Design review of a minibinder against the fimbrial subunit ElfA

The target was ElfA, a laminin-binding fimbrial subunit from Acinetobacter stercoris, possibly represented here by a single domain. The site combined a long strand near its N-terminus, a second strand near its C-terminus and several neighboring loops.

Target sequence: MRNIALFGLLLILINPLYAADGSITFKGKIIAQTCTINSGSRENINIDLPNVSEKTLKASGATPTTFVIHLTACTAGNKAKTYFEPGLTVDSTSGRLNNQATLNAARNVQVQILNNNNQPISITQQNQLNRDSQQISVDRLGNATMRYAAQYYANGASTEGMVATSVHYMVNYQ

The starting design was a minibinder of 65 residues: SEITFSNLFIMIQEKIKQYKKKGYRNFKLEHNGKDLSDGRISSFLIKDKVKDKDEVVLTLTAKKA

Here is the predicted structure of the unmutated complex.
């Protein structure tokens, strides 16, 4: 038997052929969110950056490209933060986004997301919401605009080309 | 207790990050003995399988590398 059996929190059903080293159980009742996300593709943002040129590579980075997440029909005065998902477009080591451009793609270039203080958000870092994210208050009309930026990041010997990526996100609303 | 899907998903993702640092891999999220993930735990894949007002018991499992 190659797997180490760890007797964890397997609370509901014990299957003798089930070989997990550990488990955590989440129990609760799902309730509706009281706020509407009106960004383009909900829970996914496509980011297109200026092409990486030889001049840009030499200057160490390009001007960040701003993008926004719009909330509507919220409770005025409530707070919101964005959680960026560590999904398939995310480099698990760096917490930056991989270049997804399919034609004339710049190589050895990633994209980092910046908060409203122009500080990087590390998507894979523990406690993203309280460490790197920013909190915004909903205005008196029930609206909020969360501003972020995307900036390319050169991994050494980068090449010219297109830079495009995407990221899934969730909104933590209080 | 009551929770929104987004808060539940974020809680799960933060636990995955914690356990990855401890060397765990091959995460699966199960509901009623069924694997809700398709080899990955993404909000858009799981969202349609857990509906508003559902009572849920979700089990996150992993193997130590």
């Amino acid at each position: 038997m190659r797997n180490i059996a760890l007797f964890g929190l397997l609370l509901i059903l014990i299957n003798p052929l089930y070989a997990a080293d550990g488990s955590i159980t989440f129990k609760g009742k799902i309730i509706a969110q009281t706020c509407t996300i009106n960004s383009g593709s909900r829970e996914n943002i496509n980011i297109d950056l200026p092409n990486v040129s030889e001049k840009t590579l030499k200057a160490s980075g390009a001007t960040p490209t701003t993008f926004v997440i719009h909330l509507t029909a919220c409770t005025a005065g409530n707070k919101a933060k964005t959680y960026f998902e560590p999904g398939l477009t995310v480099d698990s080591t760096s917490g930056r986004l991989n270049n997804q451009a399919t034609l004339n793609a710049a190589r050895n270039v990633q994209v980092q997301i910046l908060n409203n203080n122009n500080q990087p958000i590390s998507i894979t870092q523990q406690n993203q919401l309280n460490r790197d994210s920013q909190q915004i208050s909903v205005d008196r009309l029930g609206n909020a605009t969360m501003r972020y930026a995307a900036q390319y990041y050169a991994n050494g010997a980068s090449t010219e080309g297109m830079v495009a990526t995407s990221v899934h996100y969730m909104v933590n609303y209080q | 207790s009551e929770i929104t899907f987004s808060n539940l998903f974020i809680m799960i993702q933060e636990k995955i990050k914690q356990y990855k640092k401890k060397g765990y891999r091959n995460f699966k999220l199960e509901h009623n003995g069924k694997d809700l993930s398709d080899g990955r735990i993404s909000s858009f894949l799981i969202k349609d399988k857990v509906k508003d007002k559902d009572e849920v018991v979700l089990t996150l499992t992993a193997k130590k590398a």

The binder's N-terminal loop and second strand made backbone hydrogen bonds along target G22 to I31. Its first helix ran past target F26, M170, N172 and Y83, and its second helix lay near target E43, E85 and H168. All structures and binding outcomes here were predictions, with no affinity measurement behind them. Every substitution was in the binder, and each candidate was made from the running best and compared with it.

The first candidate combined I to K at position 10 with E to S at position 30, and likely made a far looser binder than the starting design. Binder I10 had rested against target Y83, L129 and N172, while binder E30 had no consistent target contact. The variant could not be placed reliably on the target. Putting a charge into a largely hydrophobic contact was a plausible cause, though the change at position 30 could also have contributed.

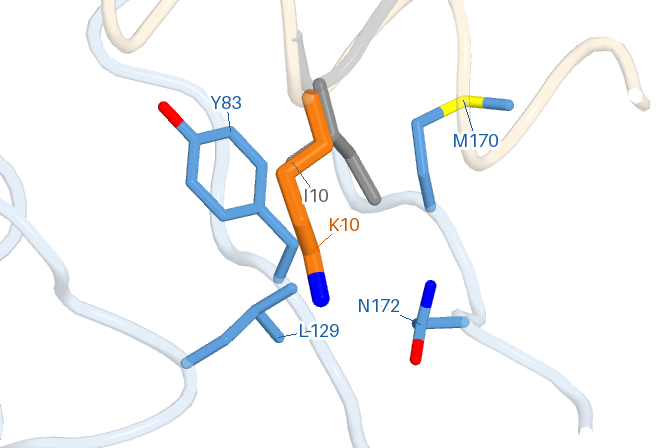
I to K at position 10, overlaid on the earlier pose near target Y83, L129, M170 and N172, with the old side chain gray, the new one orange and target residues blue. Here and below, any dashes link polar atoms that lie close in one sampled model; the text follows the consensus of the predictions, so the two can differ.

The next candidate was I to Y at position 3, and the predicted verdict was impaired binding. The tyrosine kept this loop residue's backbone hydrogen bonds to target K29 and I31 and added contact with target G28. Farther away, binder E14 and Q18 lost hydrogen bonds to target Q126, which may have outweighed the local gain.

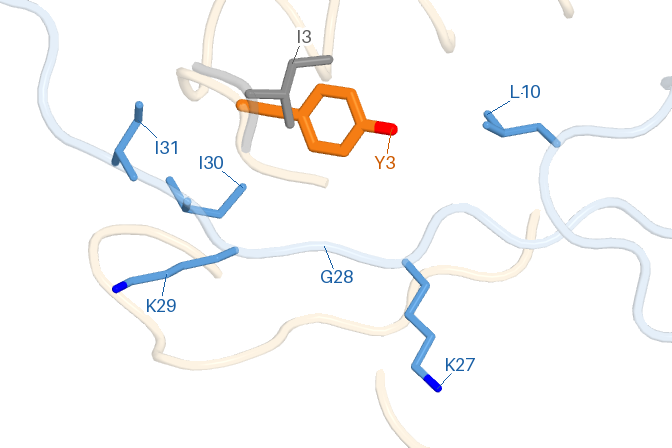
I to Y at position 3, with target K27, G28, K29, I30 and I31.

For S to D at position 6, the predicted affinity improved. In the first helix, serine had hydrogen bonded to target Q33. Aspartate exchanged that bond for a salt bridge with target R42, while keeping the contact with target M170 and the hydrogen bond to the backbone of target V171. Binder N7 also gained a bond to the backbone of target Y173, although binder E14 lost some of its own. A negative charge within reach of an arginine probably helped, and this candidate became the running best.

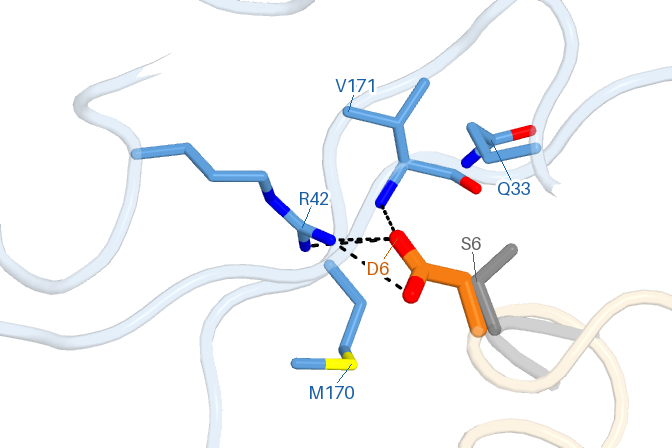
S to D at position 6, with target Q33, R42, M170 and V171.

Changing D back to S at position 6, together with V to L at position 50, likely loosened binding greatly. Serine still touched target M170 but lacked both the salt bridge and the bond to target V171. At position 50, in a loop, leucine met target I30 as valine had. Binder E14 also lost its hydrogen bond to target Y83. The lost aspartate was the more obvious suspect, but the leucine could not be cleared.

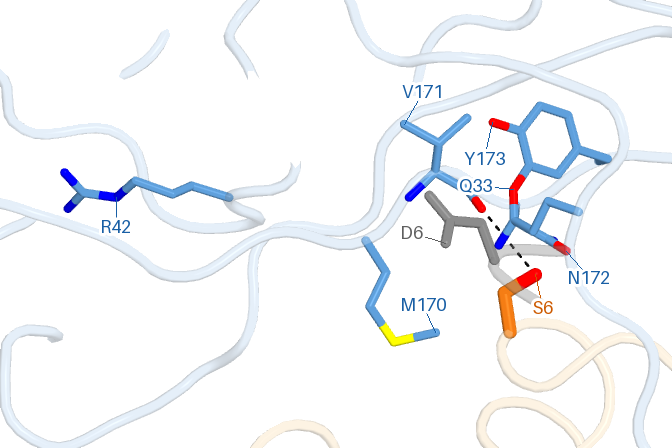
D to S at position 6, with target Q33, R42, M170, V171, N172 and Y173.

For E to D at position 2 with F to D at position 5, the computed verdict was severely impaired binding. Binder E2 had lain against target I31, and binder F5 had only grazed target I30, I31 and M170. No dependable bound arrangement emerged. An aspartate may have been unwelcome among those nonpolar side chains, although the shorter residue at position 2 was not tested separately.

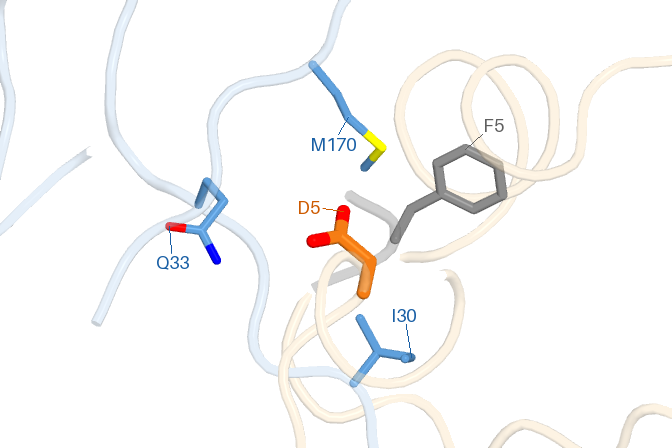
F to D at position 5, with target I30, Q33 and M170.

With I to Y at position 3 and K to G at position 53, the predicted affinity rose. Tyrosine again added contact with target G28 and kept its backbone bonds. Glycine, in the second strand, retained the backbone bond that lysine had made to target I30. Binder K21 gained a bond to the backbone of target Q125, while binder T4 and V50 lost contact with target I31 and I30, respectively. The tyrosine had fared worse by itself in the starting design, so the gain might have come from the glycine or from the combination, now including D6. The contacts did not settle this. Both substitutions were carried forward.

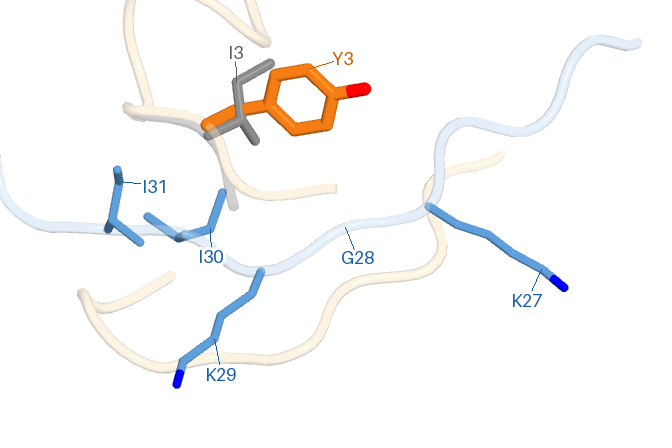
I to Y at position 3, with target K27, G28, K29, I30 and I31.

F to M at position 9 with K to Y at position 51 likely gave a much looser binder than the running best. Binder F9 had sat against target M170, and binder K51, in a loop, had only brushed target I30. The variant's position on the target was uncertain. A flexible methionine may have filled the space less well than a ring, but either change could have been responsible.

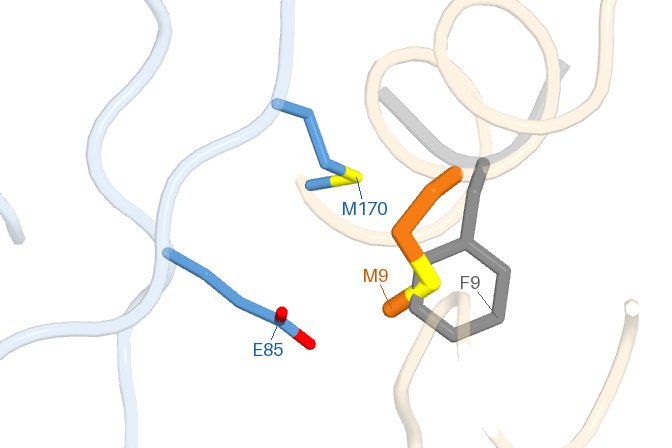
F to M at position 9, overlaid on the earlier pose near target E85 and M170.

The candidate with D to S at position 6 and H to F at position 31 was judged, by prediction, a badly impaired binder. It gave up the aspartate that had engaged target R42 and V171, and no reliable complex was obtained. Binder H31 had been in a loop without lasting target contact, so any effect of replacing it may have been indirect.

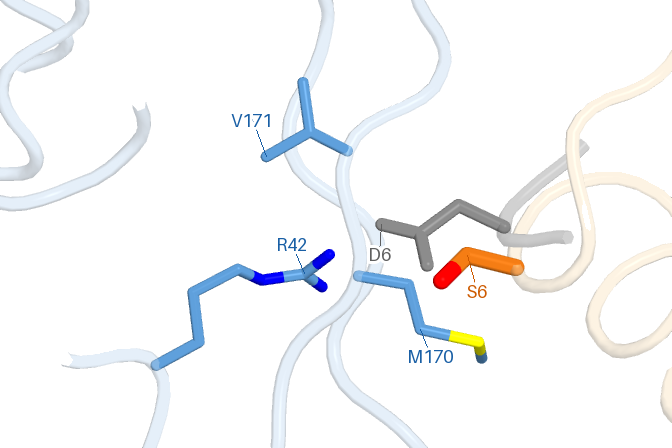
D to S at position 6, overlaid on the earlier pose near target R42, M170 and V171.

For V to T at position 57, the predicted affinity held about steady. Both residues lay against target K27 from the binder's second strand. Threonine has nearly the shape of valine, and both are branched residues that suit strands, which probably explained the tolerance. The running best kept valine.

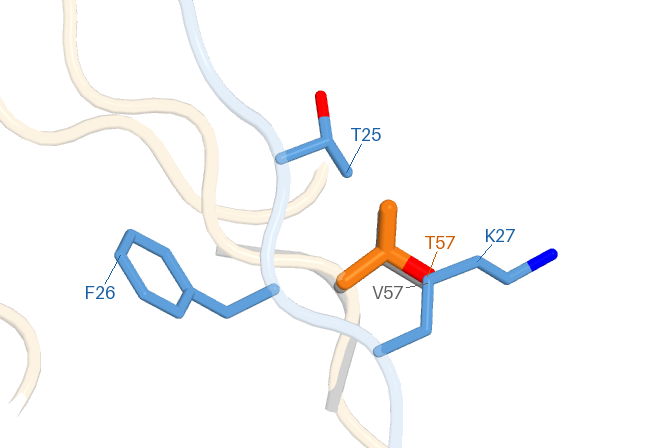
V to T at position 57, with target T25, F26 and K27.

F to L at position 5 with A to N at position 62 likely made binding far looser. Binder F5 had made only glancing contact with target I30 and I31, and binder A62 had formed a backbone bond with target G22 at the end of the paired strands. The variant had no trustworthy placement. Asparagine might have disturbed that pairing, or the phenylalanine might have supported the binder's own fold.

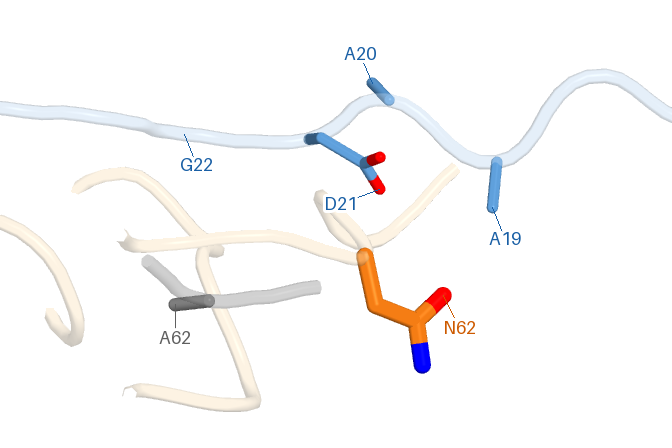
A to N at position 62, overlaid on the earlier pose near target A19, A20, D21 and G22.

On L to A at position 58, the modelled verdict was severe impairment. The leucine's backbone had hydrogen bonded to target F26 in the middle of the strand pairing, and with alanine no bound structure could be predicted with assurance. Since alanine can make the same backbone bond, the side chain evidently mattered, perhaps by filling the hydrophobic space that held the strand in place.

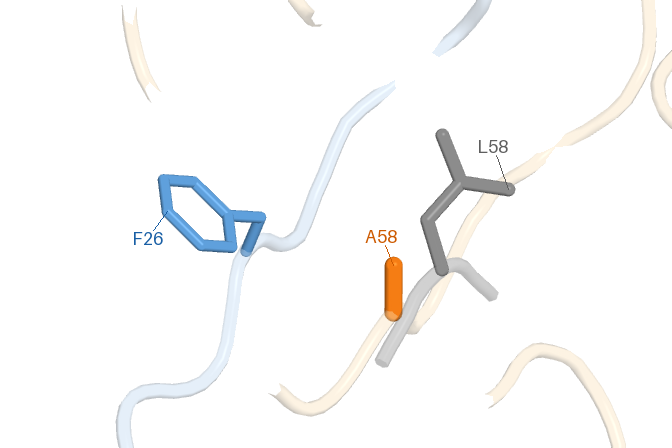
L to A at position 58, with target F26.

With Y to L at position 3 and L to I at position 60, the predicted affinity declined sharply. Binder Y3 had touched target G28, and binder L60 had paired with the backbone of target I24 while resting against target F26. The resulting complex was too uncertain to interpret. Losing the ring or moving the side-chain branch closer to the backbone could each have spoiled the fit.

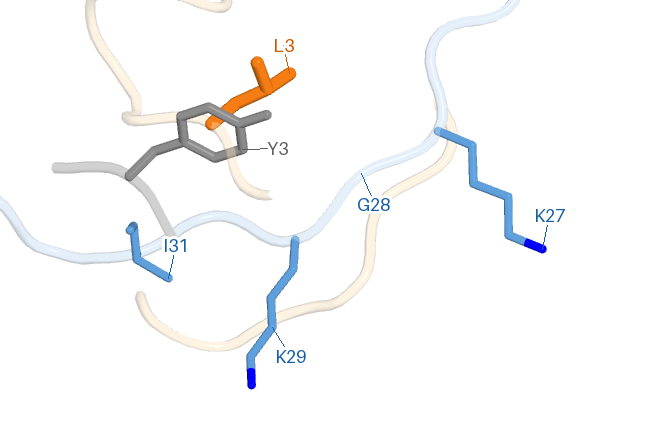
Y to L at position 3, with target K27, G28, K29 and I31.

Y to I at position 24 likely produced a much looser binder. This loop tyrosine had lain against target D21 at the edge of the site, and the isoleucine variant did not settle convincingly on the target. One peripheral contact hardly explained so large a loss, so the ring may also have shaped the binder's loop.

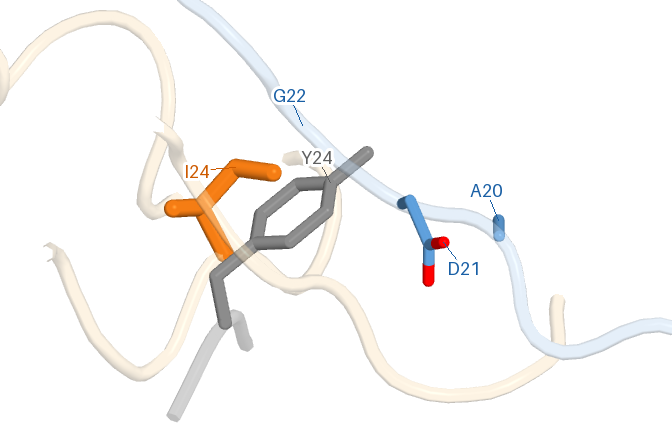
Y to I at position 24, overlaid on the earlier pose near target A20, D21 and G22.

For Y to F at position 3 with N to A at position 7, the predicted verdict was an impaired binder. Phenylalanine kept the backbone bonds and spread its contacts over target K27 to I30. Alanine, however, lost the asparagine's hydrogen bonds to target N172 and the backbone of target Y173, and only skimmed N172. Binder E14 also lost its bond to target Y83. The missing polar contacts seemed the likelier cause, though the two substitutions were not separated.

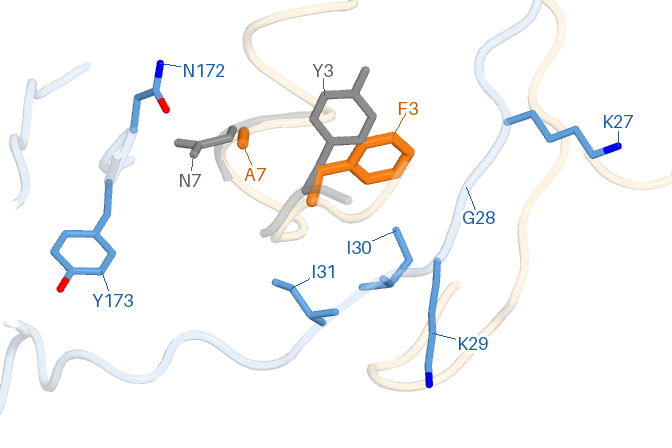
Y to F at position 3 and N to A at position 7, with target K27 to I31, N172 and Y173.

When Y to I at position 3 was paired with D to S at position 6, the computed affinity declined. Isoleucine kept the backbone bonds but lost target G28, and serine lost target R42 and V171. Of the accepted substitutions only G53 remained, which suggested that the glycine alone could not sustain the gains.

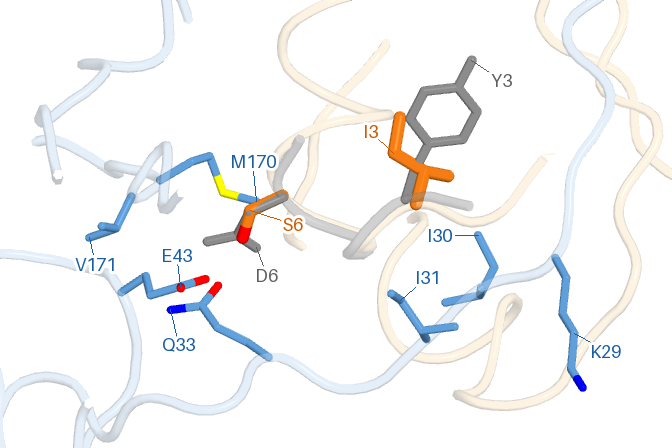
Y to I at position 3 and D to S at position 6, with target K29, I30, I31, Q33, E43, M170 and V171.

K to R at position 17 with V to L at position 50 likely made a tighter binder than the running best. In the first helix, lysine had hydrogen bonded to target Y83 and the backbones of target I123 and Q126. Arginine gave up those bonds and lay along target T124 and Q126. Leucine reached target I30, which valine had ceased to touch consistently. Broader side-chain contact may have compensated for the lost bonds, but neither change could be credited alone, and leucine had earlier been part of a much poorer candidate. Both were carried forward.

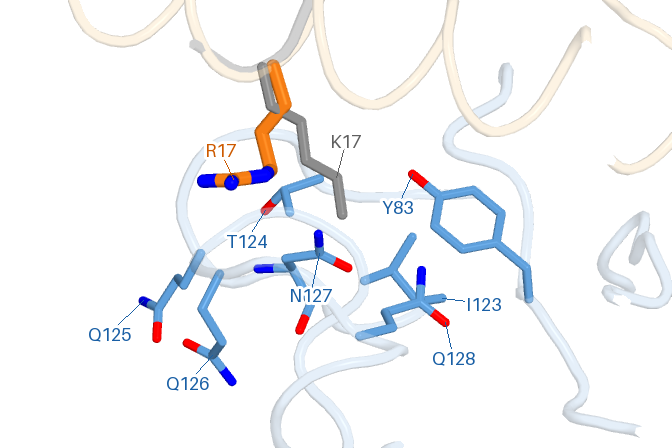
K to R at position 17, with target Y83 and I123 to Q128.

The verdict computed for N to H at position 7 with R to T at position 17 was impaired binding. Histidine made neither of the asparagine's hydrogen bonds and scarcely reached target N172. The shorter threonine kept contact with target Q126 but lost target T124. Either loss could have weakened the hold of the first helix.

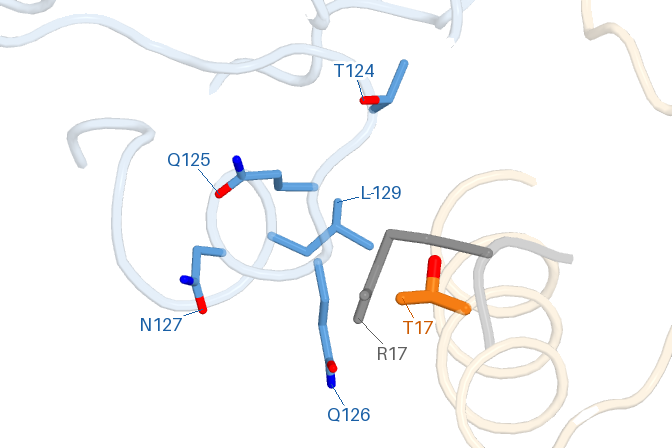
R to T at position 17, with target T124, Q125, Q126, N127 and L129.

For F to M at position 44 with L to F at position 60, the predicted affinity fell steeply. Binder F44, in the second helix, had rested against target H168, and binder L60 had met target I24 through both backbone and side chain. No credible binding arrangement was found. A ring at position 60 may have crowded the paired strands, or the ring removed from position 44 may have been needed.

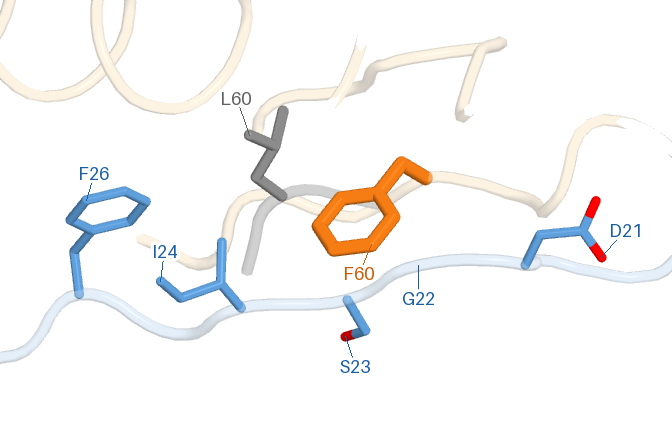
L to F at position 60, overlaid on the earlier pose near target D21, G22, S23, I24 and F26.

The best design overall therefore carried Y3, D6, R17, L50 and G53. It was predicted to bind far better than the starting design, with a confidently modelled interface.

Final sequence: SEYTFDNLFIMIQEKIRQYKKKGYRNFKLEHNGKDLSDGRISSFLIKDKLKDGDEVVLTLTAKKA

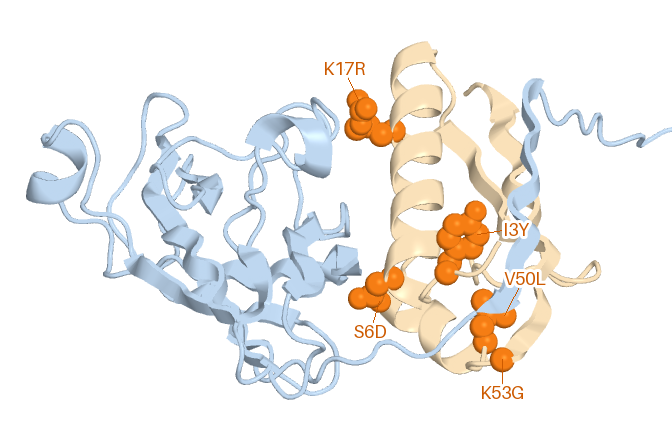
The final complex, with the target pale blue, the binder pale orange and side chains that differ from the start as orange spheres.

Taken together, the predictions favored a binder that paired its backbone with target G22 to I31, through the N-terminal loop and the strand from position 53 to 62. They favored hydrophobic side chains at binder positions 8, 11 and 12 around target F26, and at 9 and 10 against target M170 and Y83. Leucine at 58 and tyrosine at 24 had the clearest support, since replacing either alone was very costly, whereas position 57 accepted valine or threonine.

The preferred polar residues were aspartate at binder position 6 and asparagine at 7, bonding to target V171 to Y173. The aspartate's benefit may not have rested on its salt bridge alone: in the final model it lay near the like-charged target E43, and target R42 paired with binder D48. Tyrosine at 3 with glycine at 53, and arginine at 17 with leucine at 50, were favored as pairs. On the less certain evidence of double substitutions, the predictions argued against charges at binder positions 5 and 10, removing the rings at 5, 9 and 44, replacing N7, and reshaping the leucine at 60.